# Mutating a minibinder against citrate lyase holo-[acyl-carrier protein] synthase

The target was bacterial citrate lyase holo-[acyl-carrier protein] synthase.

Target sequence: MNGINVTITDMMNCRDRRVSIQNELISKYDKPVLSFCMNIPGPVKTNELIRKAFDSGKAELLKALSAHNITILHTEEFHEPSGDELIMALDAPAEDIKTLATEIEESHPLGRLFDMDVIGTDGMKLSRGTYRKCIICGCQAQECARSRKHSVEELQAKIEELLNQFSI

Starting binder: NDDNSELDPRKLRTLRRLAERLARHHPSFDEEDVESIVRRIRDGFESGRKKKIVREVLKEIEKRVLAFGGSDNGEALRATAEMMELLR

A model of the two together, with the target as the first chain:
Amino acid sequence: MNGINVTITDMMNCRDRRVSIQNELISKYDKPVLSFCMNIPGPVKTNELIRKAFDSGKAELLKALSAHNITILHTEEFHEPSGDELIMALDAPAEDIKTLATEIEESHPLGRLFDMDVIGTDGMKLSRGTYRKCIICGCQAQECARSRKHSVEELQAKIEELLNQFSI
Amino acid sequence: NDDNSELDPRKLRTLRRLAERLARHHPSFDEEDVESIVRRIRDGFESGRKKKIVREVLKEIEKRVLAFGGSDNGEALRATAEMMELLR
């Protein structure tokens, strides 16, 4: 994958910033927070194609929020070597937001790369009603990872294939 | 010259706990990986090949930890960073 390699420290700092913003928004608005990032294997977390996929997922999310008359109370967006991120405080029940997010993740051609998490006002992440599917074989993603059925290189090759197909 | 031909028991216990924390929070690691990490590092220290073995083990861990992105990786990232500092 073409792009800048990140370190463990870079990803840890990125994650800490994300959690800090989530907590700040919950404290300020007392409303659920949606946190959208890309689930990309390997040390390259973003590039031109990955950013296009992120922008497509963001567009679908904004369209769904508008269609359901959900007010966006605050938005933060980051595009750094550690990845593409969108964090929003939303004026809707957390479960309704999670349903919209899961529908996008499951229906979008690149939805298996989307990681759209909803944090409730208690600071806890809402769980999915279904398992995430492995991008290569369609089995439960956590089971594929635990069994190491696919190398990082194999996962990256499949993702590049999907990204190239989407950008045509 | 390597002056750490043997890990002290506290560092070995800390390494095991960090490896266990990594396995709890990252789906690509299991109990066999915990035992392998601890055994390889201990054997490397006892054989006087600390620098080579530490580098190899930590590079393998980093590659596997970075293999999965998204928001749920924070504890695994922190455990890995703490292992890197412990074995520095």

All structures here were computed rather than measured, so every effect on binding is a prediction.

## Round 1: A67I and G74Q

Binder Ala67, in helix 3, grazed target Pro41, Gly42 and Val152, while binder Gly74, in helix 4, just reached target Arg15. The predicted effect of A67I and G74Q on binding was detrimental, and the starting binder remained the parent sequence.

Ile67 packed against target Val152, and Gln74 lay against target Arg15 and hydrogen-bonded to target Asp16. These added contacts did not explain the loss.

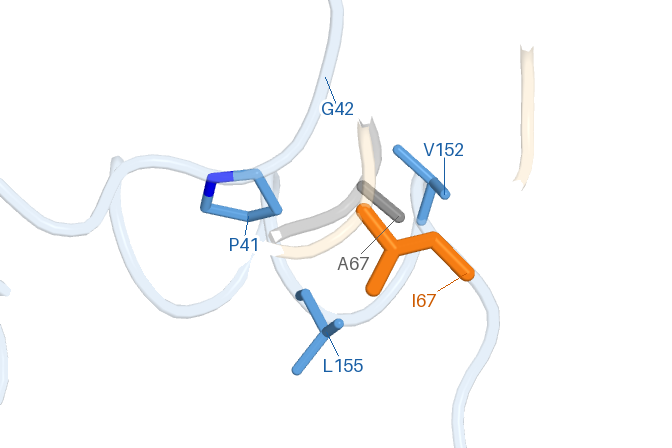
A67I beside target Pro41, Gly42 and Val152, with the old side chain gray, the new one orange and target residues blue. These views use one predicted model apiece and draw its polar contacts as dashes; the text counts only contacts that most of the models share.

## Round 2: F29H and L77E

Binder Phe29 hydrogen-bonded through its loop backbone to target Arg146, and binder Leu77, in helix 4, sat against target Ile8, Met11 and Met12. If I had to sum up the prediction for F29H and L77E, it would be much worse. Both were dropped.

The binder no longer settled into a reliable pose. I suspected the cost of pressing a carboxylate against a hydrophobic helix face, though His29 may have contributed.

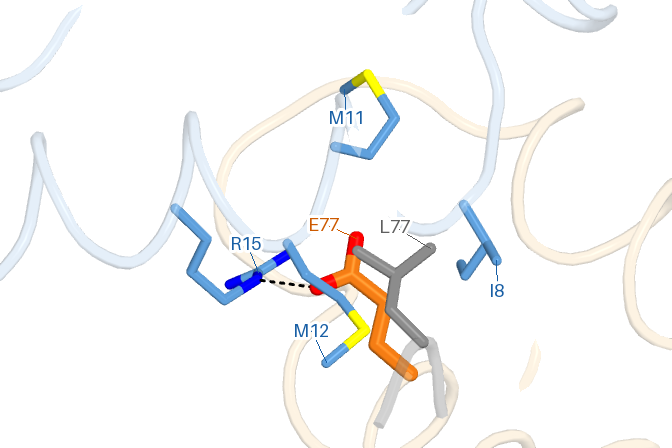
L77E with target Ile8, Met11, Met12 and Arg15.

## Round 3: D33S and E62D

Binder Asp33, in helix 2, formed a salt bridge with target Arg148, and binder Glu62, in helix 3, leaned on target Ile8. Together, D33S and E62D were expected to lower affinity sharply, so the parent sequence stood.

There was no trustworthy complex to inspect. Serine cannot form the salt bridge, and the shorter aspartate may have fallen short of target Ile8, but this round could not separate the two.

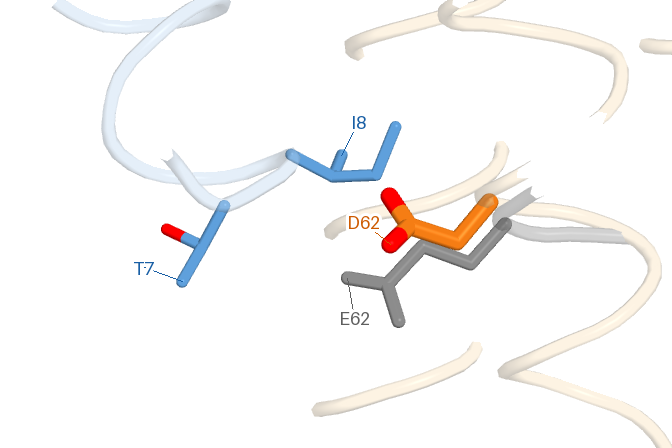
E62D beside target Thr7 and Ile8.

## Round 4: S28V and R78N

The binder's loop residue Ser28 brushed target Ala145, Arg146 and Arg148. Its Arg78, in helix 4, lay on target Met12 and paired with target Asp16. Applied to this binder, S28V and R78N were predicted to be about neutral for binding, and neither was kept.

Val28 met target Ala145 and made a backbone hydrogen bond to target Arg148, while Asn78 hydrogen-bonded to target Arg15. These gains plausibly offset the arginine's lost contacts.

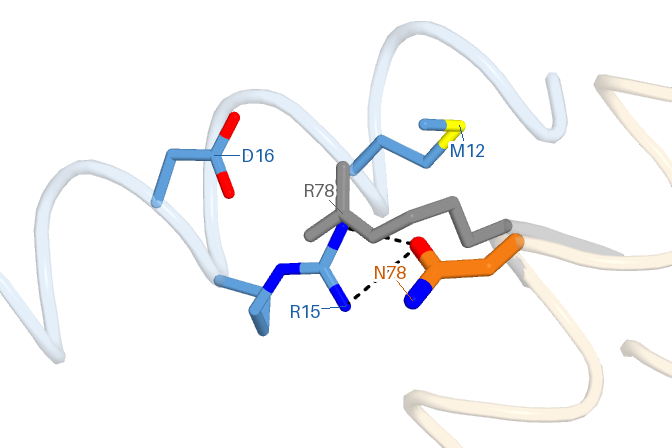
R78N with target Met12, Arg15 and Asp16.

## Round 5: D33T and L77I

D33T replaced the binder's salt-bridge partner for target Arg148, and L77I reshaped the side chain covering target Ile8, Met11 and Met12. The modelled hold on the target came out neither appreciably tighter nor looser, leaving the parent sequence unchanged.

Ile77 covered the same patch, as one would expect of a similar aliphatic residue. Thr33 made no lasting contact, so the salt bridge looked dispensable, which shifted suspicion for round 3 toward E62D.

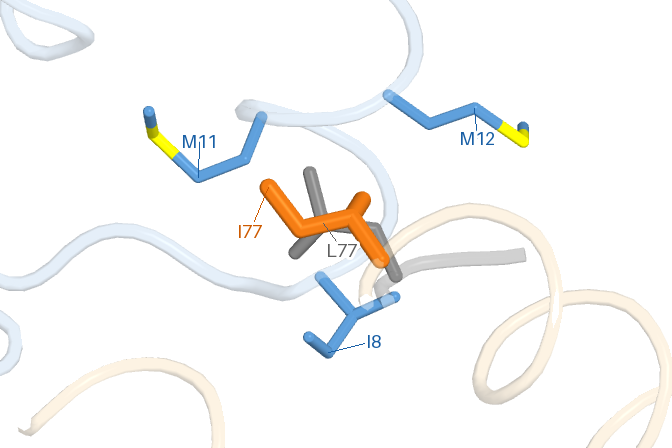
L77I against target Ile8, Met11 and Met12.

## Round 6: F68D and L77K

Binder Phe68, in the loop after helix 3, rested on target Ala145 and Leu155, and binder Leu77 on target Ile8, Met11 and Met12. The computed effect of F68D and L77K on binding was severely detrimental, and both were discarded.

No convincing pose emerged. Each mutation put a charge at a nonpolar contact. With round 2, this suggested that binder position 77 tolerated neither sign of charge, although neither was tested alone.

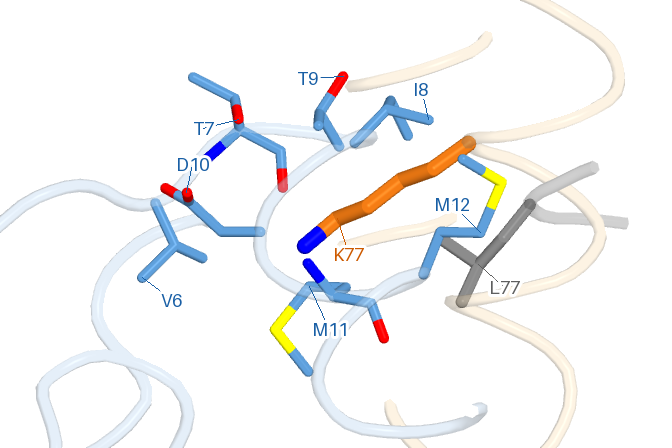
L77K laid onto the parent sequence's pose, near target Ile8, Met11 and Met12.

## Round 7: R39E and S71D

Binder Arg39, in helix 2, had no persistent partner on the target. Binder Ser71, in a loop, hydrogen-bonded to target Asp117 and, through its backbone, to target Asp115. In a word, the prediction for R39E and S71D was neutral, and the parent sequence stayed.

Glu39 remained uninvolved, and Asp71 only skimmed target Asp115. A new salt bridge from binder Asp72 to target Arg15 may have compensated for the lost hydrogen bonds.

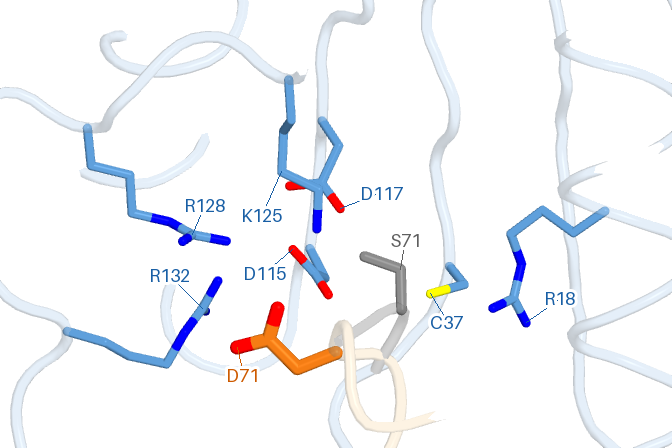
S71D among target Arg18, Asp115, Asp117 and Lys125.

## Round 8: R64E and T80V

Binder Arg64, in helix 3, lay against target Arg148 despite their like charges, and binder Thr80, in helix 4, touched target Ile8. R64E and T80V were expected to lower affinity for the target and were not retained.

The complex could not be placed with confidence. On paper, relieving repulsion and offering valine to an isoleucine both looked sensible, so the old contacts left this result unexplained.

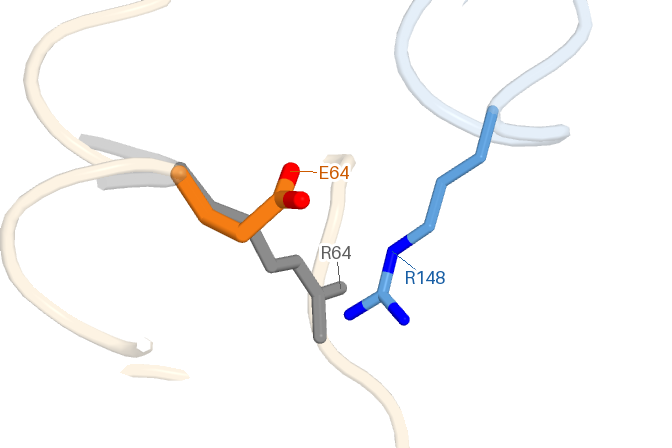
R64E beside target Arg148.

## Round 9: S28R and F68T

Binder Ser28 had only glancing contact with target Ala145, Arg146 and Arg148, whereas binder Phe68 packed against target Ala145 and Leu155. Applied together, S28R and F68T were predicted to benefit binding, and both entered the parent sequence.

Arg28 hydrogen-bonded to the backbone of target His150 and, through its own backbone, to target Arg148, which also gained a salt bridge with binder Asp30. Thr68 lightly touched target Ile40, Pro41 and Lys45. Better polar anchoring may have outweighed the lost aromatic packing, but I could not credit either mutation alone.

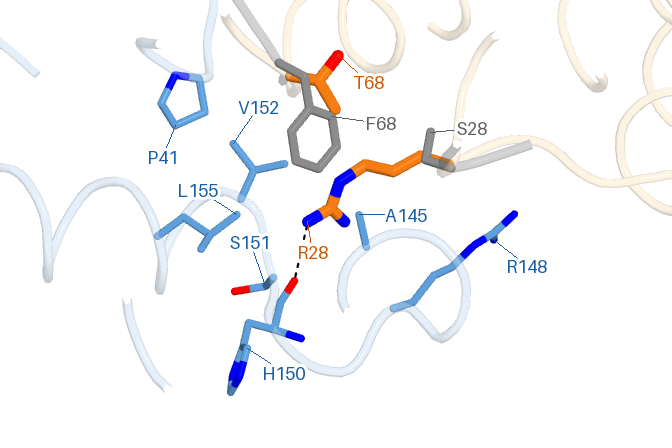
S28R and F68T with target Pro41, Ala145, Arg148, His150 and Leu155.

## Round 10: G74S and R78V

Binder Gly74 scarcely met target Arg15. Binder Arg78 still paired with target Asp16, but now sat near the like charge of that same Arg15. With G74S and R78V, the predicted hold on the target was tighter, and both were carried forward.

Ser74 hydrogen-bonded to target Arg15, and Val78 settled onto target Met12. The pair probably suited this helix by giving its arginine a partner, removing a repelling neighbor and covering its methionine.

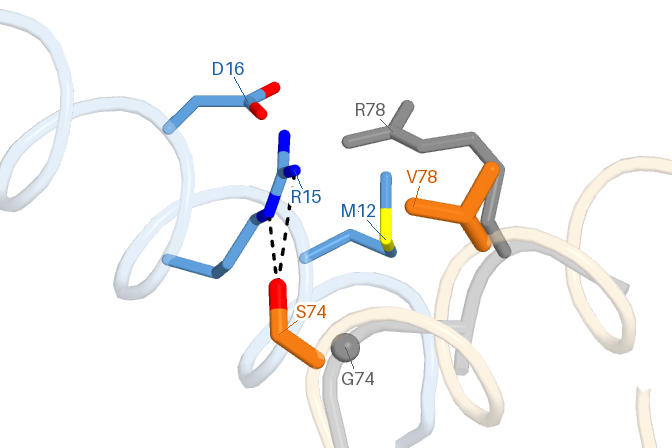
G74S and R78V facing target Met12, Arg15 and Asp16.

## Round 11: G69A and A81W

The loop backbone at binder Gly69 hydrogen-bonded to target Asn39, and binder Ala81, in helix 4, abutted target Met12. The modelled effect of G69A and A81W on binding was strongly detrimental, so neither was adopted.

No dependable binding mode remained. Tryptophan may have been too bulky for the alanine's space, or the loop may have needed backbone angles that only glycine adopts easily.

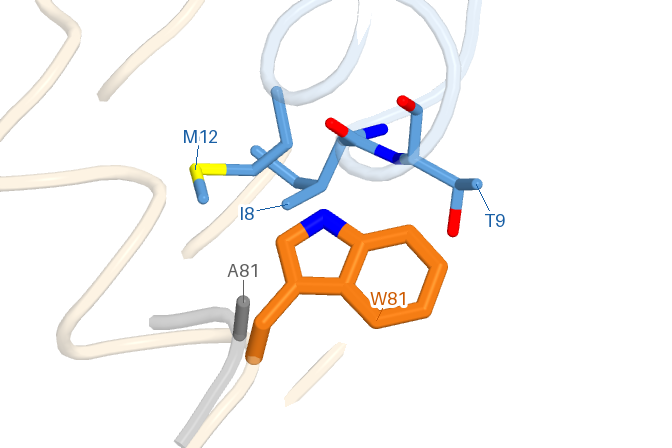
A81W laid onto the parent sequence's pose, near target Ile8, Thr9 and Met12.

## Round 12: G69D and S71N

Binder Gly69 had its backbone bond to target Asn39, and binder Ser71 hydrogen-bonded to target Asp115 and Asp117. My one-word summary of the prediction for G69D and S71N would be worse. The parent sequence was retained.

Asp69 merely grazed target Asn39, Asn71 kept only the backbone bond to target Asp115, and binder Thr68 lost a backbone bond to target Lys45. Since losing serine had been tolerated in round 7, I leaned toward the glycine replacement as the cause.

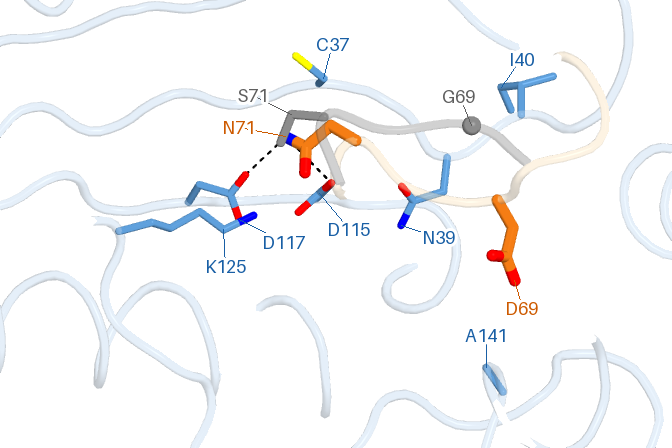
G69D and S71N with target Asn39, Asp115 and Asp117.

## Round 13: L58F and A81V

Binder Leu58, in helix 3, made no sustained target contact, while binder Ala81 touched target Met12. L58F and A81V were expected to raise affinity for the target, and both joined the parent sequence.

Val81 stayed on target Met12, and Phe58 remained off the interface. Binder Leu77 lost its packing with target Met12, as did binder Met84 with target Ile8, so the contacts did not readily explain the gain. Valine may have filled a space too small for tryptophan, or phenylalanine may have steadied the binder's fold.

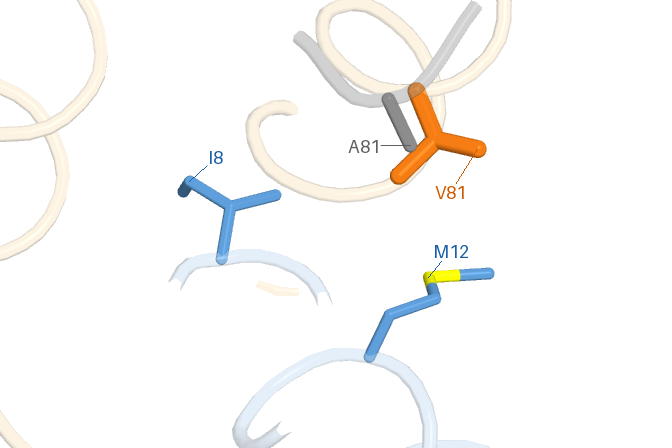
A81V beside target Ile8 and Met12.

## Round 14: G69N and L86I

Binder Gly69 now lay lightly along target Met38 through Pro41 and Lys45, and binder Leu86, in helix 4, had no regular target contact. In this binder, G69N and L86I were predicted to be detrimental to binding, and were set aside.

Asn69 packed against target Asn39 and Ile40, but the main-chain hydrogen bond between binder Gly70 and target Met38 disappeared. Ile86 stayed out of contact. Again, a side chain at position 69 seemed to disturb the loop's backbone bonding.

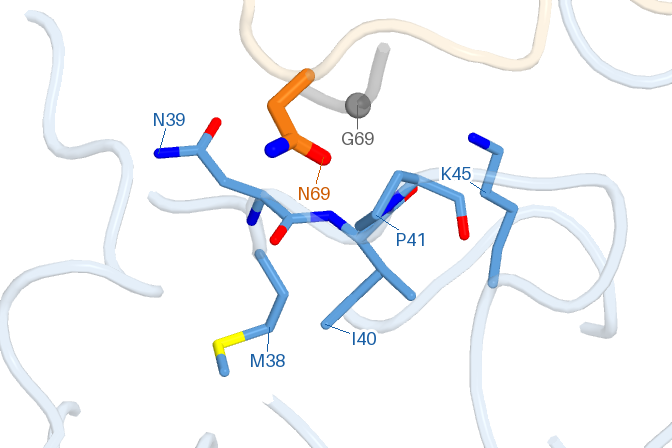
G69N alongside target Met38, Asn39, Ile40, Pro41 and Lys45.

## Round 15: R28S and S74G

R28S and S74G restored starting residues where binder Arg28 had hydrogen-bonded to target Arg148 and His150, and binder Ser74 to target Arg15. The computed hold on the target was looser, so the parent sequence kept Arg28 and Ser74.

Ser28 preserved the backbone bond to target Arg148, but the bonds to target His150 and Arg15 went, along with that from binder Thr68 to target Lys45. This supported a role for at least one of the replaced side chains.

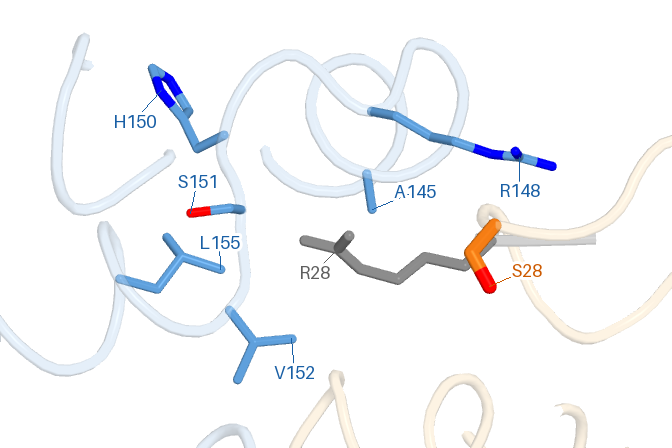
R28S near target Ala145, Arg148 and His150.

## Round 16: L66H and L77W

Binder Leu66, in helix 3, nestled among target Thr7, Ile8, Met11 and Pro43, its backbone hydrogen-bonded to target Gly42 and Lys45. Binder Leu77 rested on target Met11. The predicted effect of L66H and L77W on binding was heavily detrimental, and neither was kept.

His66 retained the bond to target Gly42 and added one to the backbone of target Val6, but lost target Met11 and Lys45. Trp77 spread over target Ile8, Met11, Met12 and Arg15. Meanwhile, binder Thr68, Gly70 and Ser74 lost their hydrogen bonds to target Lys45, Met38 and Arg15, respectively. The rings probably made their contacts at the price of displacing the segment between them.

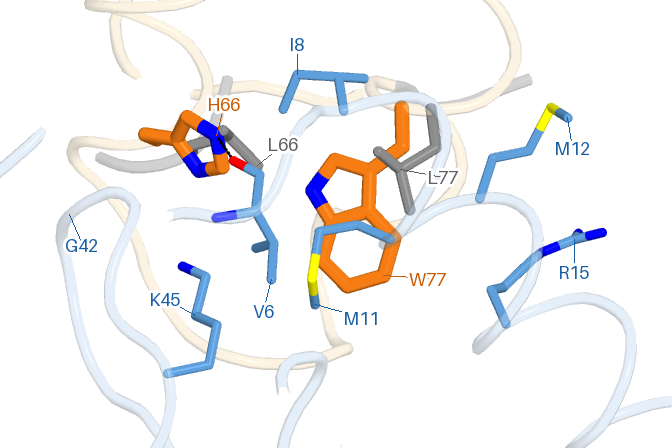
L66H and L77W with target Val6, Ile8, Met11, Met12, Arg15 and Gly42.

## The final design and what the target favored

The best design was the one from round 13, carrying S28R, L58F, F68T, G74S, R78V and A81V. It was predicted to bind far better than the start, with a confidently modelled interface.

Final binder: NDDNSELDPRKLRTLRRLAERLARHHPRFDEEDVESIVRRIRDGFESGRKKKIVREVFKEIEKRVLATGGSDNSEALVATVEMMELLR

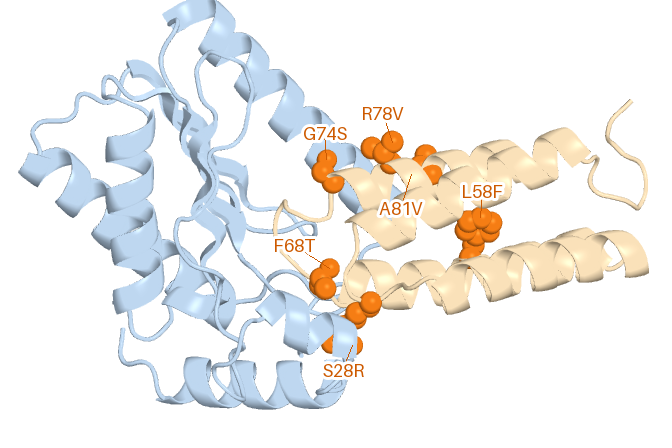
The final complex, with the target pale blue, the binder pale orange and side chains that differ from the start as orange spheres.

Because mutations came in pairs, preferences at single positions remained inferences. Against target Ile8, Met11 and Met12, the predictions favored moderately sized aliphatic side chains, supplied by binder Val65, Leu66, Leu77, Val78 and Val81. Binder Thr80 and Glu62 also packed there, and the glutamate's length appeared to matter.

Around that patch they favored well-placed hydrogen bonds: a long donor at binder position 28 for the backbone of target His150, and a small hydroxyl at 74 for target Arg15. Glycine at binder position 69 seemed to let its loop bond to target Met38, Asn39 and Lys45. Binder Asp30 and Asp33 paired with target Arg148, and binder Ser71 with target Asp115 and Asp117, although Asp33 and Ser71 both looked replaceable.

The predictions disfavored binders with a charge at 77, rings at 66, 77 or 81, a shortened acid at 62, or any of the side chains tried at 69. Extra packing was a poor trade when it cost the loop its hydrogen bonds.